A minibinder for a Chryseobacterium 2'-5' RNA ligase family protein

The starting design is a 69-residue minibinder that lays two helices and their connecting loop against strands and loops of its target, a 2'-5' RNA ligase family protein from Chryseobacterium. All structures and outcomes here are computed predictions, untested by experiment.

Target sequence: MNHVNHYSIVILPPDEVNEKVDELKRKLFTESGKEYSSRKSIAHITVQEFWATENKLNKIILKLIKVAREQKCFPAEFDKVICSEQTAFFSPNANSKNDLEKFIKRLRSEVKGHITSNAHISIGRKLSPQQIEISRNIFSNETLNFECNRIALRKLNDTIKQFEVVQIFPFLGKELAEKQLTLW

Starting design: MKKNLTLKEKLEEIAKFILKEVKRFQDNYKDIYGENADFNPEEAAEQIYEDLYGEENYEEFLKIFKKLL

Co-folded model of the target and the binder:
Amino acid sequence: MNHVNHYSIVILPPDEVNEKVDELKRKLFTESGKEYSSRKSIAHITVQEFWATENKLNKIILKLIKVAREQKCFPAEFDKVICSEQTAFFSPNANSKNDLEKFIKRLRSEVKGHITSNAHISIGRKLSPQQIEISRNIFSNETLNFECNRIALRKLNDTIKQFEVVQIFPFLGKELAEKQLTLW
Amino acid sequence: MKKNLTLKEKLEEIAKFILKEVKRFQDNYKDIYGENADFNPEEAAEQIYEDLYGEENYEEFLKIFKKLL
């Protein structure tokens, strides 16, 4: 019997971005005095999710290698934090939204999957009303500015109900480099 | 495992197996994203069926699977 697992493909921000988002998560925890479900997750931009056996996963990994190898790094600016009823998240500005959508559509053309939401970087999910009010106050001027330079494959750990990174695929921009090498 | 199962009986066993997996993933999804999370059990079932069995008999499988939901 083939075992089926739950996977996620994400743009994985550089480590310093995760460190900043972790500081914001800790600030919300400290200010509210209350734990919340996403506090310990690594900062990410979800592209899609899928379900697969190991055989299908191996085929998808080959496609991810190709997509990442050919992708040029690109800048992203998240210029505000949006607080909904139960979530707080970074939202991209118009230029970055367009660039993220272009990459996401390219990846989705290679790998079918479940699409959950627009590109964002979560600070908190399933937040209490108190945590939302605190978030509106403490995150009102927060922004992120970084280079998108890698994707990651994540596998859901069924025991702890958290996605764990299992492989990282750096953007190499090989197509552009190959064009430059062939100029005489 | 019965050796003389009809196609319909085999698809019923497959649908029960996939339903169990889909319910597990749906429960995990709600734990991660909340009770109102956008999870489509038929989409998950389609991906699992295609992975394990390909395209053969998918329409008959789906009819059986929908009755079990």
């Amino acid at each position: 019997m083939n075992h089926v697992n739950h996977y996620s493909i994400v743009i994985l921000p550089p480590d310093e971005v995760n460190e900043k988002v972790d500081e914001l998560k800790r600030k919300l925890f400290t200010e509210s005095g209350k734990e919340y479900s996403s506090r310990k997750s690594i900062a990410h931009i979800t592209v899609q999710e899928f379900w697969a056996t190991e055989n299908k996963l191996n085929k998808i990994i080959l496609k991810l290698i190709k997509v990442a190898r050919e992708q040029k790094c690109f800048p992203a600016e998240f210029d505000k934090v949006i607080c909904s009823e139960q979530t707080a998240f970074f939202s991209p500005n118009a230029n970055s939204k367009n660039d993220l959508e272009k990459f996401i559509k390219r990846l989705r053309s290679e790998v079918k999957g479940h699409i959950t939401s627009n590109a964002h970087i979560s600070i908190g999910r399933k937040l209490s009303p108190q945590q939302i009010e605190i978030s509106r106050n403490i995150f009102s001027n927060e922004t992120l500015n970084f280079e998108c330079n890698r994707i990651a494959l994540r596998k859901l750990n069924d025991t702890i109900k958290q996605f764990e990174v299992v492989q990282i695929f750096p953007f190499l921009g090989k197509e552009l480099a190959e064009k430059q090498l062939t100029l005489w | 495992m019965k050796k003389n199962l009809t196609l319909k009986e085999k698809l019923e066993e497959i649908a029960k197996f996939i339903l169990k997996e889909v319910k597990r993933f749906q429960d995990n999804y709600k734990d991660i994203y909340g009770e109102n999370a956008d999870f489509n059990p038929e989409e998950a079932a389609e991906q699992i069926y295609e992975d394990l069995y390909g395209e053969e008999n998918y329409e008959e499988f789906l009819k059986i699977f929908k009755k079990l939901l």

On the binder's first helix, Phe25 rests against target Val4, Asn5, His6 and Trp51, while Arg24 and Asn28 engage target Asp158. The second helix runs past target Trp51, Thr53 and His114. Each mutant makes changes to the baseline, the best binder so far.

Q: What does K2S+D31A+Y33H do? Binder Lys2 has no steady partner, Asp31 bonds with target Lys126 and Lys161, and Tyr33 meets target Glu49 and Arg125.

A: The modelled interaction gets weaker. His33 keeps the hydrogen bond to target Glu49 but loses Arg125, and Ala31 loses both partners, including the Lys161 salt bridge. Either loss could contribute.

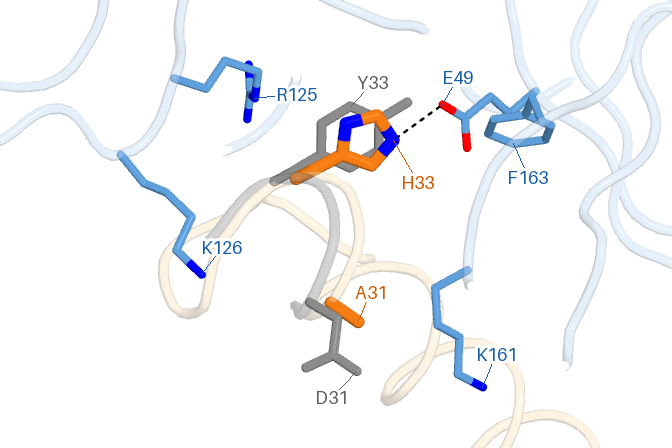
Y33H and D31A near target Glu49, Arg125 and Lys161, with old side chains gray, new ones orange and target residues blue. Here and below, any dashes link polar atoms that lie close in one sampled model; only those that persist from model to model count as bonds in the text.

Q: Binder Glu43 hydrogen-bonds to target His114, Ala44 touches target Trp51, and Leu52 touches target Asn2 and Thr53. How does E43F+A44V+L52Q fare?

A: It is a far better predicted binder and becomes the baseline. Phe43 lies against target Trp51, Lys112, Gly113 and His114, and Val44 stays on Trp51. Gln52 touches target Met1 and Thr53 and bonds to the Asn2 backbone. Fuller burial of the tryptophan plausibly helps, though no change is isolated.

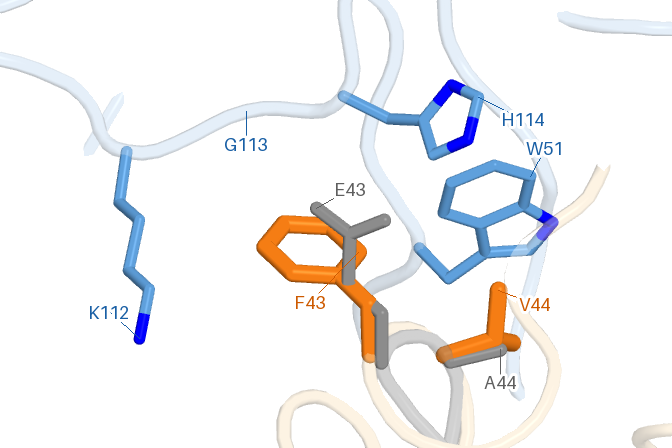
E43F and A44V beside target Trp51, Lys112, Gly113 and His114.

Q: What follows from F17I+G34V+Q52N? Binder Phe17 touches target Met1, Gly34 grazes target Lys126, and Gln52 spans target Met1, Asn2 and Thr53.

A: The modelled interface deteriorates. Ile17 keeps target Met1 and Val34 meets target Lys126, but the shorter Asn52 loses target Thr53. That loss, or strain from replacing a loop glycine, may outweigh the added contacts.

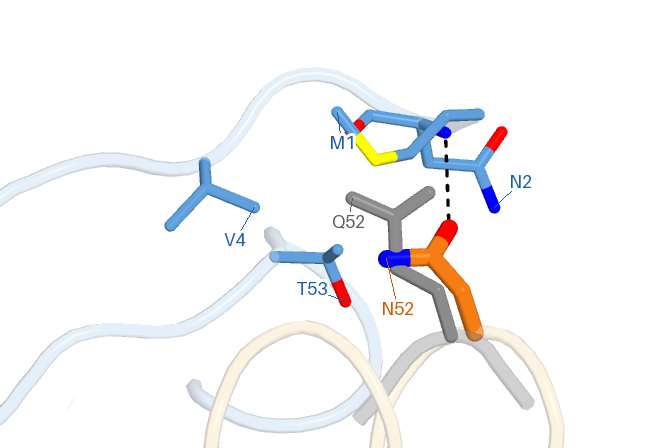
Q52N near target Met1, Asn2 and Thr53.

Q: Binder Asn28 hydrogen-bonds to target Asp158 beside Leu156 and Lys161, Val44 touches target Trp51, and Gln52 bonds to target Asn2. What about N28E+V44W+Q52V?

A: This is predicted to be very harmful. The binder cannot be placed reliably, so its contacts are unknown. Glutamate might repel target Asp158, tryptophan might crowd target Trp51, and a valine side chain cannot hydrogen-bond.

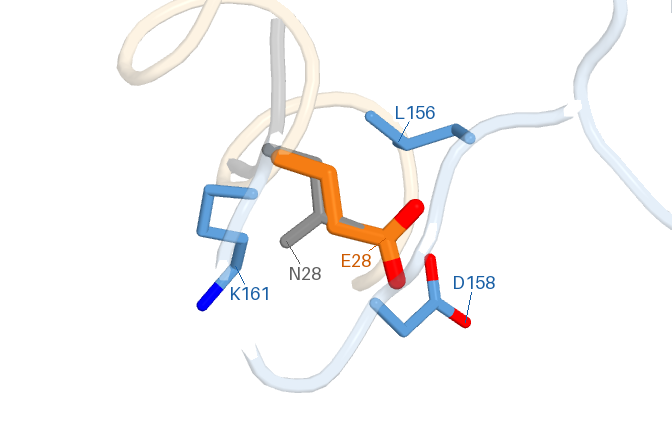
N28E, laid onto the baseline's pose, near target Leu156, Asp158 and Lys161.

Q: How does I32V+D38L+Q47E compare? Binder Ile32 meets target Arg125 and Leu156, Asp38 brushes target His114, and Gln47 touches target Phe50 and bonds to the Trp51 and Lys112 backbones.

A: It is a poorer predicted binder. Glu47 gains a salt bridge to target Lys56 but gives up Phe50 and Lys112. Val32 loses its bond to target Arg125, and binder Phe43 leaves target Trp51. The new charge pair apparently cannot repay these losses.

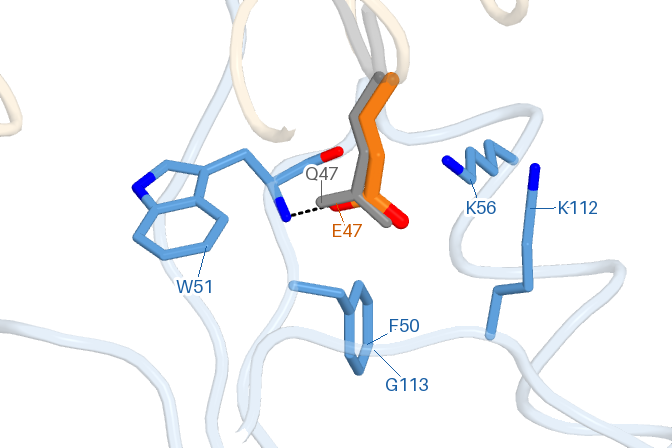
Q47E among target Phe50, Trp51, Lys56 and Lys112.

Q: Binder Arg24 pairs with target Asp158, Phe43 covers target Trp51, and Asp51 hydrogen-bonds to target Thr53 beside Lys56. What does R24T+F43Q+D51K do?

A: The modelled interaction gets much weaker, and no dependable arrangement emerges. Possible causes are the removal of a salt bridge, the missing aromatic ring, and a positive charge placed near target Lys56.

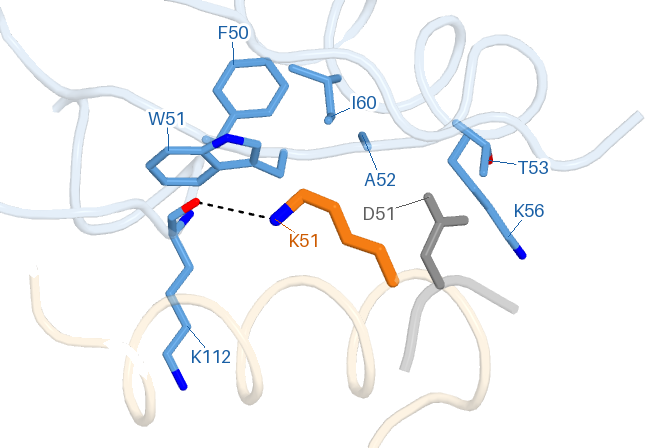
D51K near target Trp51, Thr53 and Lys56.

Q: What happens with I32M+N40I+F43K? Binder Ile32 touches target Leu156, Asn40 grazes target His114, and Phe43 lies between target Trp51 and His114.

A: The combination is predicted to be harmful. Met32 adds target Phe163, but neither Ile40 nor Lys43 holds a lasting contact. Losing the ring is a likely cost, as lysine is a poor substitute against an aromatic surface.

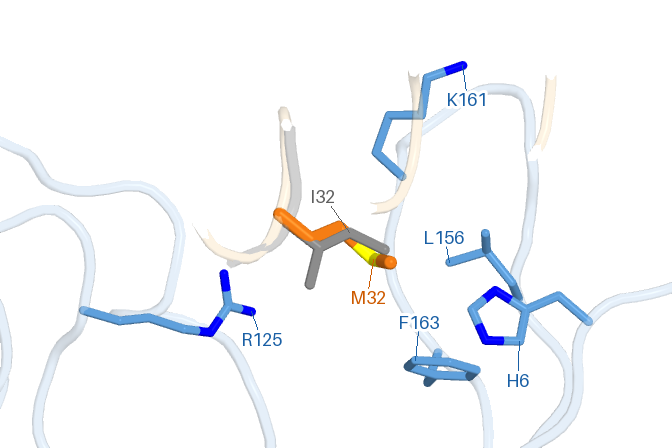
I32M near target Arg125, Leu156 and Phe163.

Q: The backbone of binder Asp31 bonds to target Lys126, Phe39 skims target Trp51 and His114, and Ile48 touches target Val4. How does D31G+F39L+I48L fare?

A: A poorer predicted binder results. Gly31 and Leu48 keep those contacts and Leu39 firms up its own, while binder Tyr29 loses target His6. The contacts explain little, though glycine may loosen the first helix.

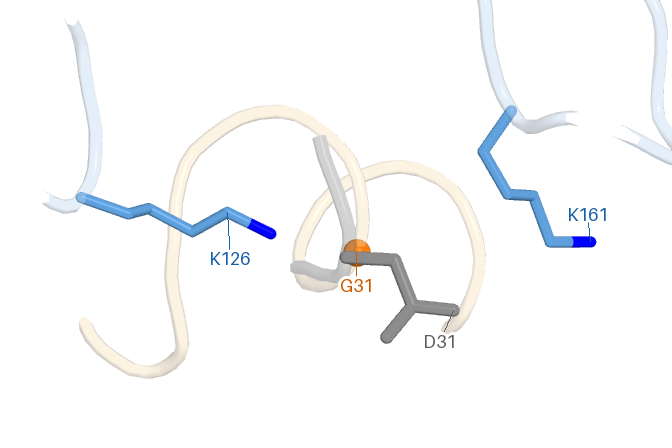
D31G near target Lys126 and Lys161.

Q: What about K30W+D38K+D51N? Binder Lys30 and Asp38 lightly touch target Lys126 and His114 respectively, and Asp51 bonds to target Thr53.

A: The changes are predicted to be harmless but bring no gain, so the baseline stays. Asn51 preserves the bonds to target Thr53, suggesting that a negative charge is dispensable here. Trp30 remains peripheral, and Lys38 reaches target Thr116.

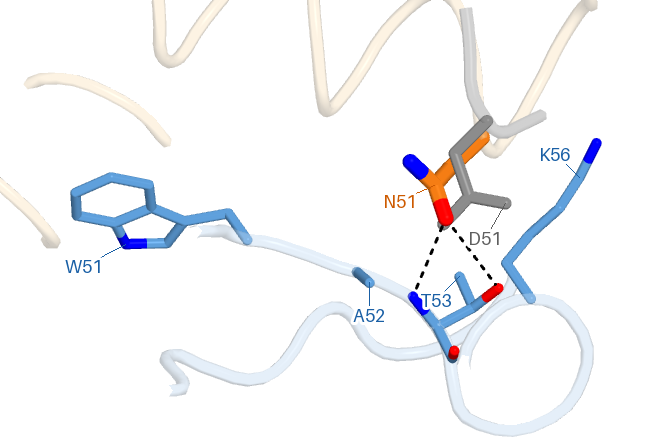
D51N beside target Ala52, Thr53 and Lys56.

Q: Binder Arg24 pairs with target Asp158, Ile32 touches target Leu156, and Gln47 meets target Phe50, Trp51 and Lys112. What follows from R24I+I32V+Q47E?

A: The modelled interface deteriorates sharply. Ile24 finds no partner, Val32 trades target Leu156 for Lys161, and Glu47 again pairs with target Lys56. The earlier mutant containing I32V+Q47E suffers less, which points to the lost Arg24 salt bridge, although that mutant also carries D38L.

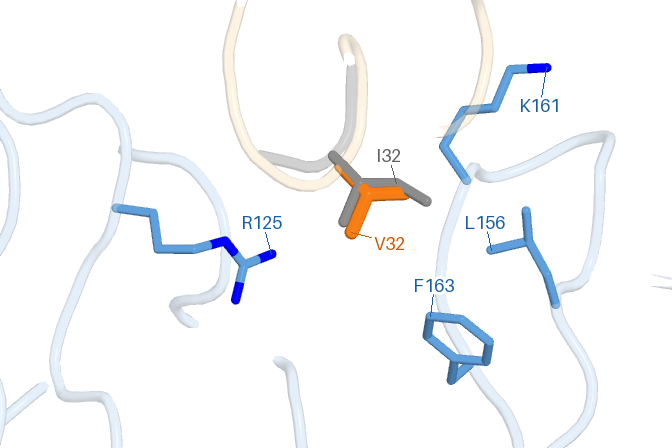
I32V near target Arg125, Leu156 and Lys161.

Q: How does Y29F+F39R+D51N compare? Binder Tyr29 rests on target His6, Phe39 skims target Trp51 and His114, and Asp51 bonds to target Thr53.

A: It is a much poorer predicted binder. Phe29 only grazes target Glu49, Arg39 has no stable partner, and binder Phe25 loses target Val4 and Asn5. Asn51 still holds target Thr53 and is tolerated in an earlier mutant, so suspicion falls on the two aromatic replacements.

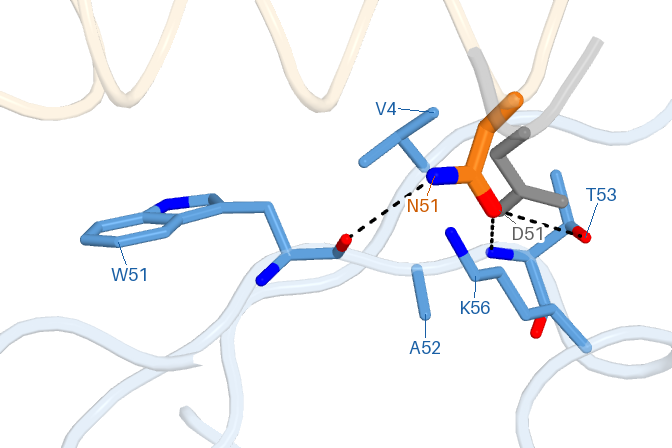
D51N near target Trp51, Ala52, Thr53 and Lys56.

Q: Binder Glu21 brushes target Val4, Phe25 contacts target Val4, Asn5, His6 and Trp51, and Phe43 spans target Trp51 and Lys112 to His114. What does E21D+F25L+F43M do?

A: The modelled interaction gets far weaker. Asp21 settles against target Val4, but Leu25 keeps only target Val4 and Trp51, and Met43 only target Trp51 and His114. Hydrophobicity alone may not replace broad, flat rings.

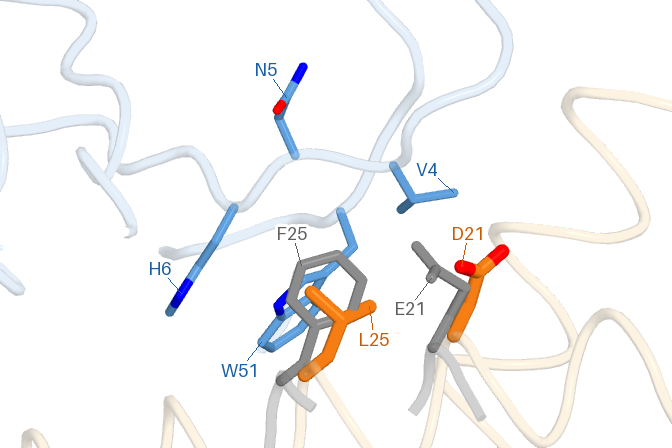
F25L and E21D near target Val4, Asn5, His6 and Trp51.

Q: What happens with D31A+Y33H+N40D? Binder Asp31 bonds through its backbone to target Lys126, Tyr33 meets target Glu49 and Arg125, and Asn40 grazes target His114.

A: Predicted binding is about the same, and the baseline stays. Ala31 and His33 keep their hydrogen bonds, and Asp40 adds one from its backbone to target His114. D31A+Y33H may cost less than in the first mutant because this baseline has no Asp31 salt bridge to lose.

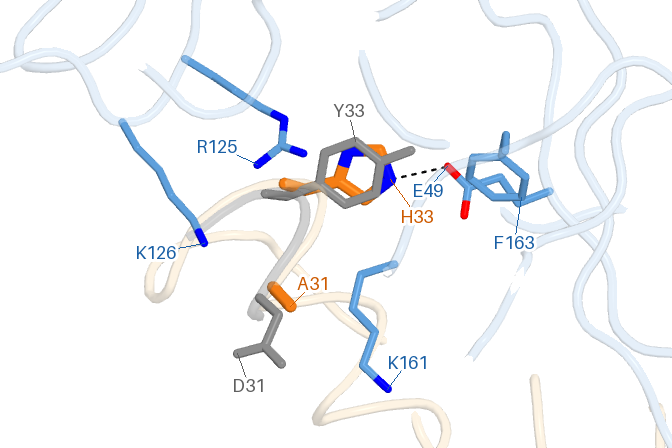
Y33H and D31A near target Glu49, Arg125 and Lys126.

Q: Binder Glu21 brushes target Val4, Ile32 touches target Leu156, and Tyr33 lies against target Glu49 and Arg125. How does E21R+I32V+Y33H fare?

A: The modelled interface deteriorates. Arg21 stays marginal, Val32 exchanges target Leu156 for Phe163, and His33 loses target Arg125. Binder Arg24 also loses its salt bridge and Phe25 some packing, suggesting that the first helix sits less well.

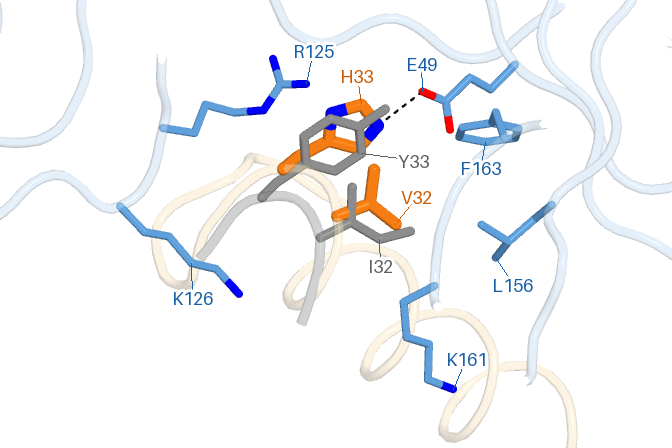
I32V and Y33H among target Glu49, Arg125, Leu156 and Phe163.

Q: What about F17W+E46Q+D51Q? Binder Phe17 touches target Met1, Glu46 forms a salt bridge with target Lys112, and Asp51 bonds to target Thr53.

A: The modelled interaction gets stronger, making this the baseline. Trp17 stays on target Met1, and Gln46 only brushes target Lys112. Gln51 keeps the bonds to target Thr53, adds one to the target's Trp51 backbone and touches Ala52. The longer amide may help, as may the larger ring at position 17, but their effects are not separated.

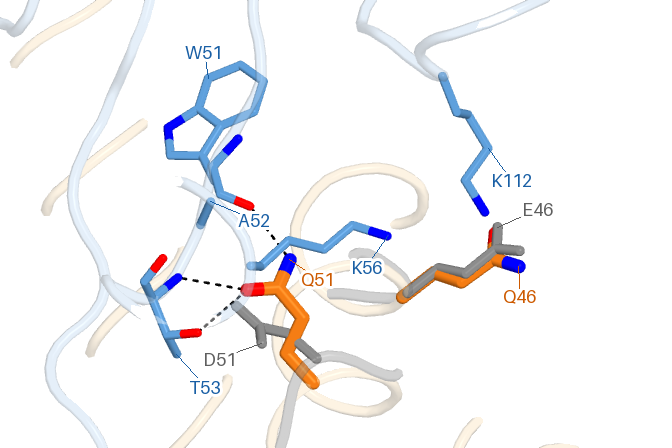
D51Q and E46Q near target Trp51, Thr53, Lys56 and Lys112.

The best design overall carries E43F+A44V+L52Q and F17W+E46Q+D51Q. It is a far better predicted binder than the start, with a confidently modelled interface.

Final design: MKKNLTLKEKLEEIAKWILKEVKRFQDNYKDIYGENADFNPEFVAQQIYEQQYGEENYEEFLKIFKKLL

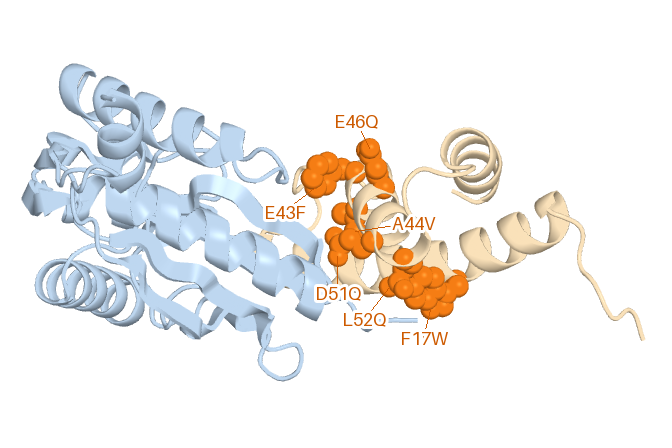
The final complex, with the target pale blue, the binder pale orange and side chains that differ from the start as orange spheres.

The predictions favor a binder that surrounds target Trp51 and Val4 with nonpolar side chains: phenylalanine at binder positions 25, 39 and 43, a compact valine at 44 and isoleucine at 48. Alongside these, they favor glutamines at 47, 51 and 52 that hydrogen-bond to the target backbone at Trp51, Thr53 and Asn2. On the first helix, the preferred pattern has Arg24 and Asn28 facing target Asp158, Ile32 on target Leu156, a hydrogen-bonding ring at 33 for target Glu49, and a large aromatic at 17 over target Met1.

Mutants are poorer predicted binders when they remove those phenylalanine rings or Arg24, shorten Ile32 or Gln52, put glutamate at 28 or 47, or place tryptophan at 44 or lysine at 51. Because the changes come in groups, each preference for a single position remains an inference.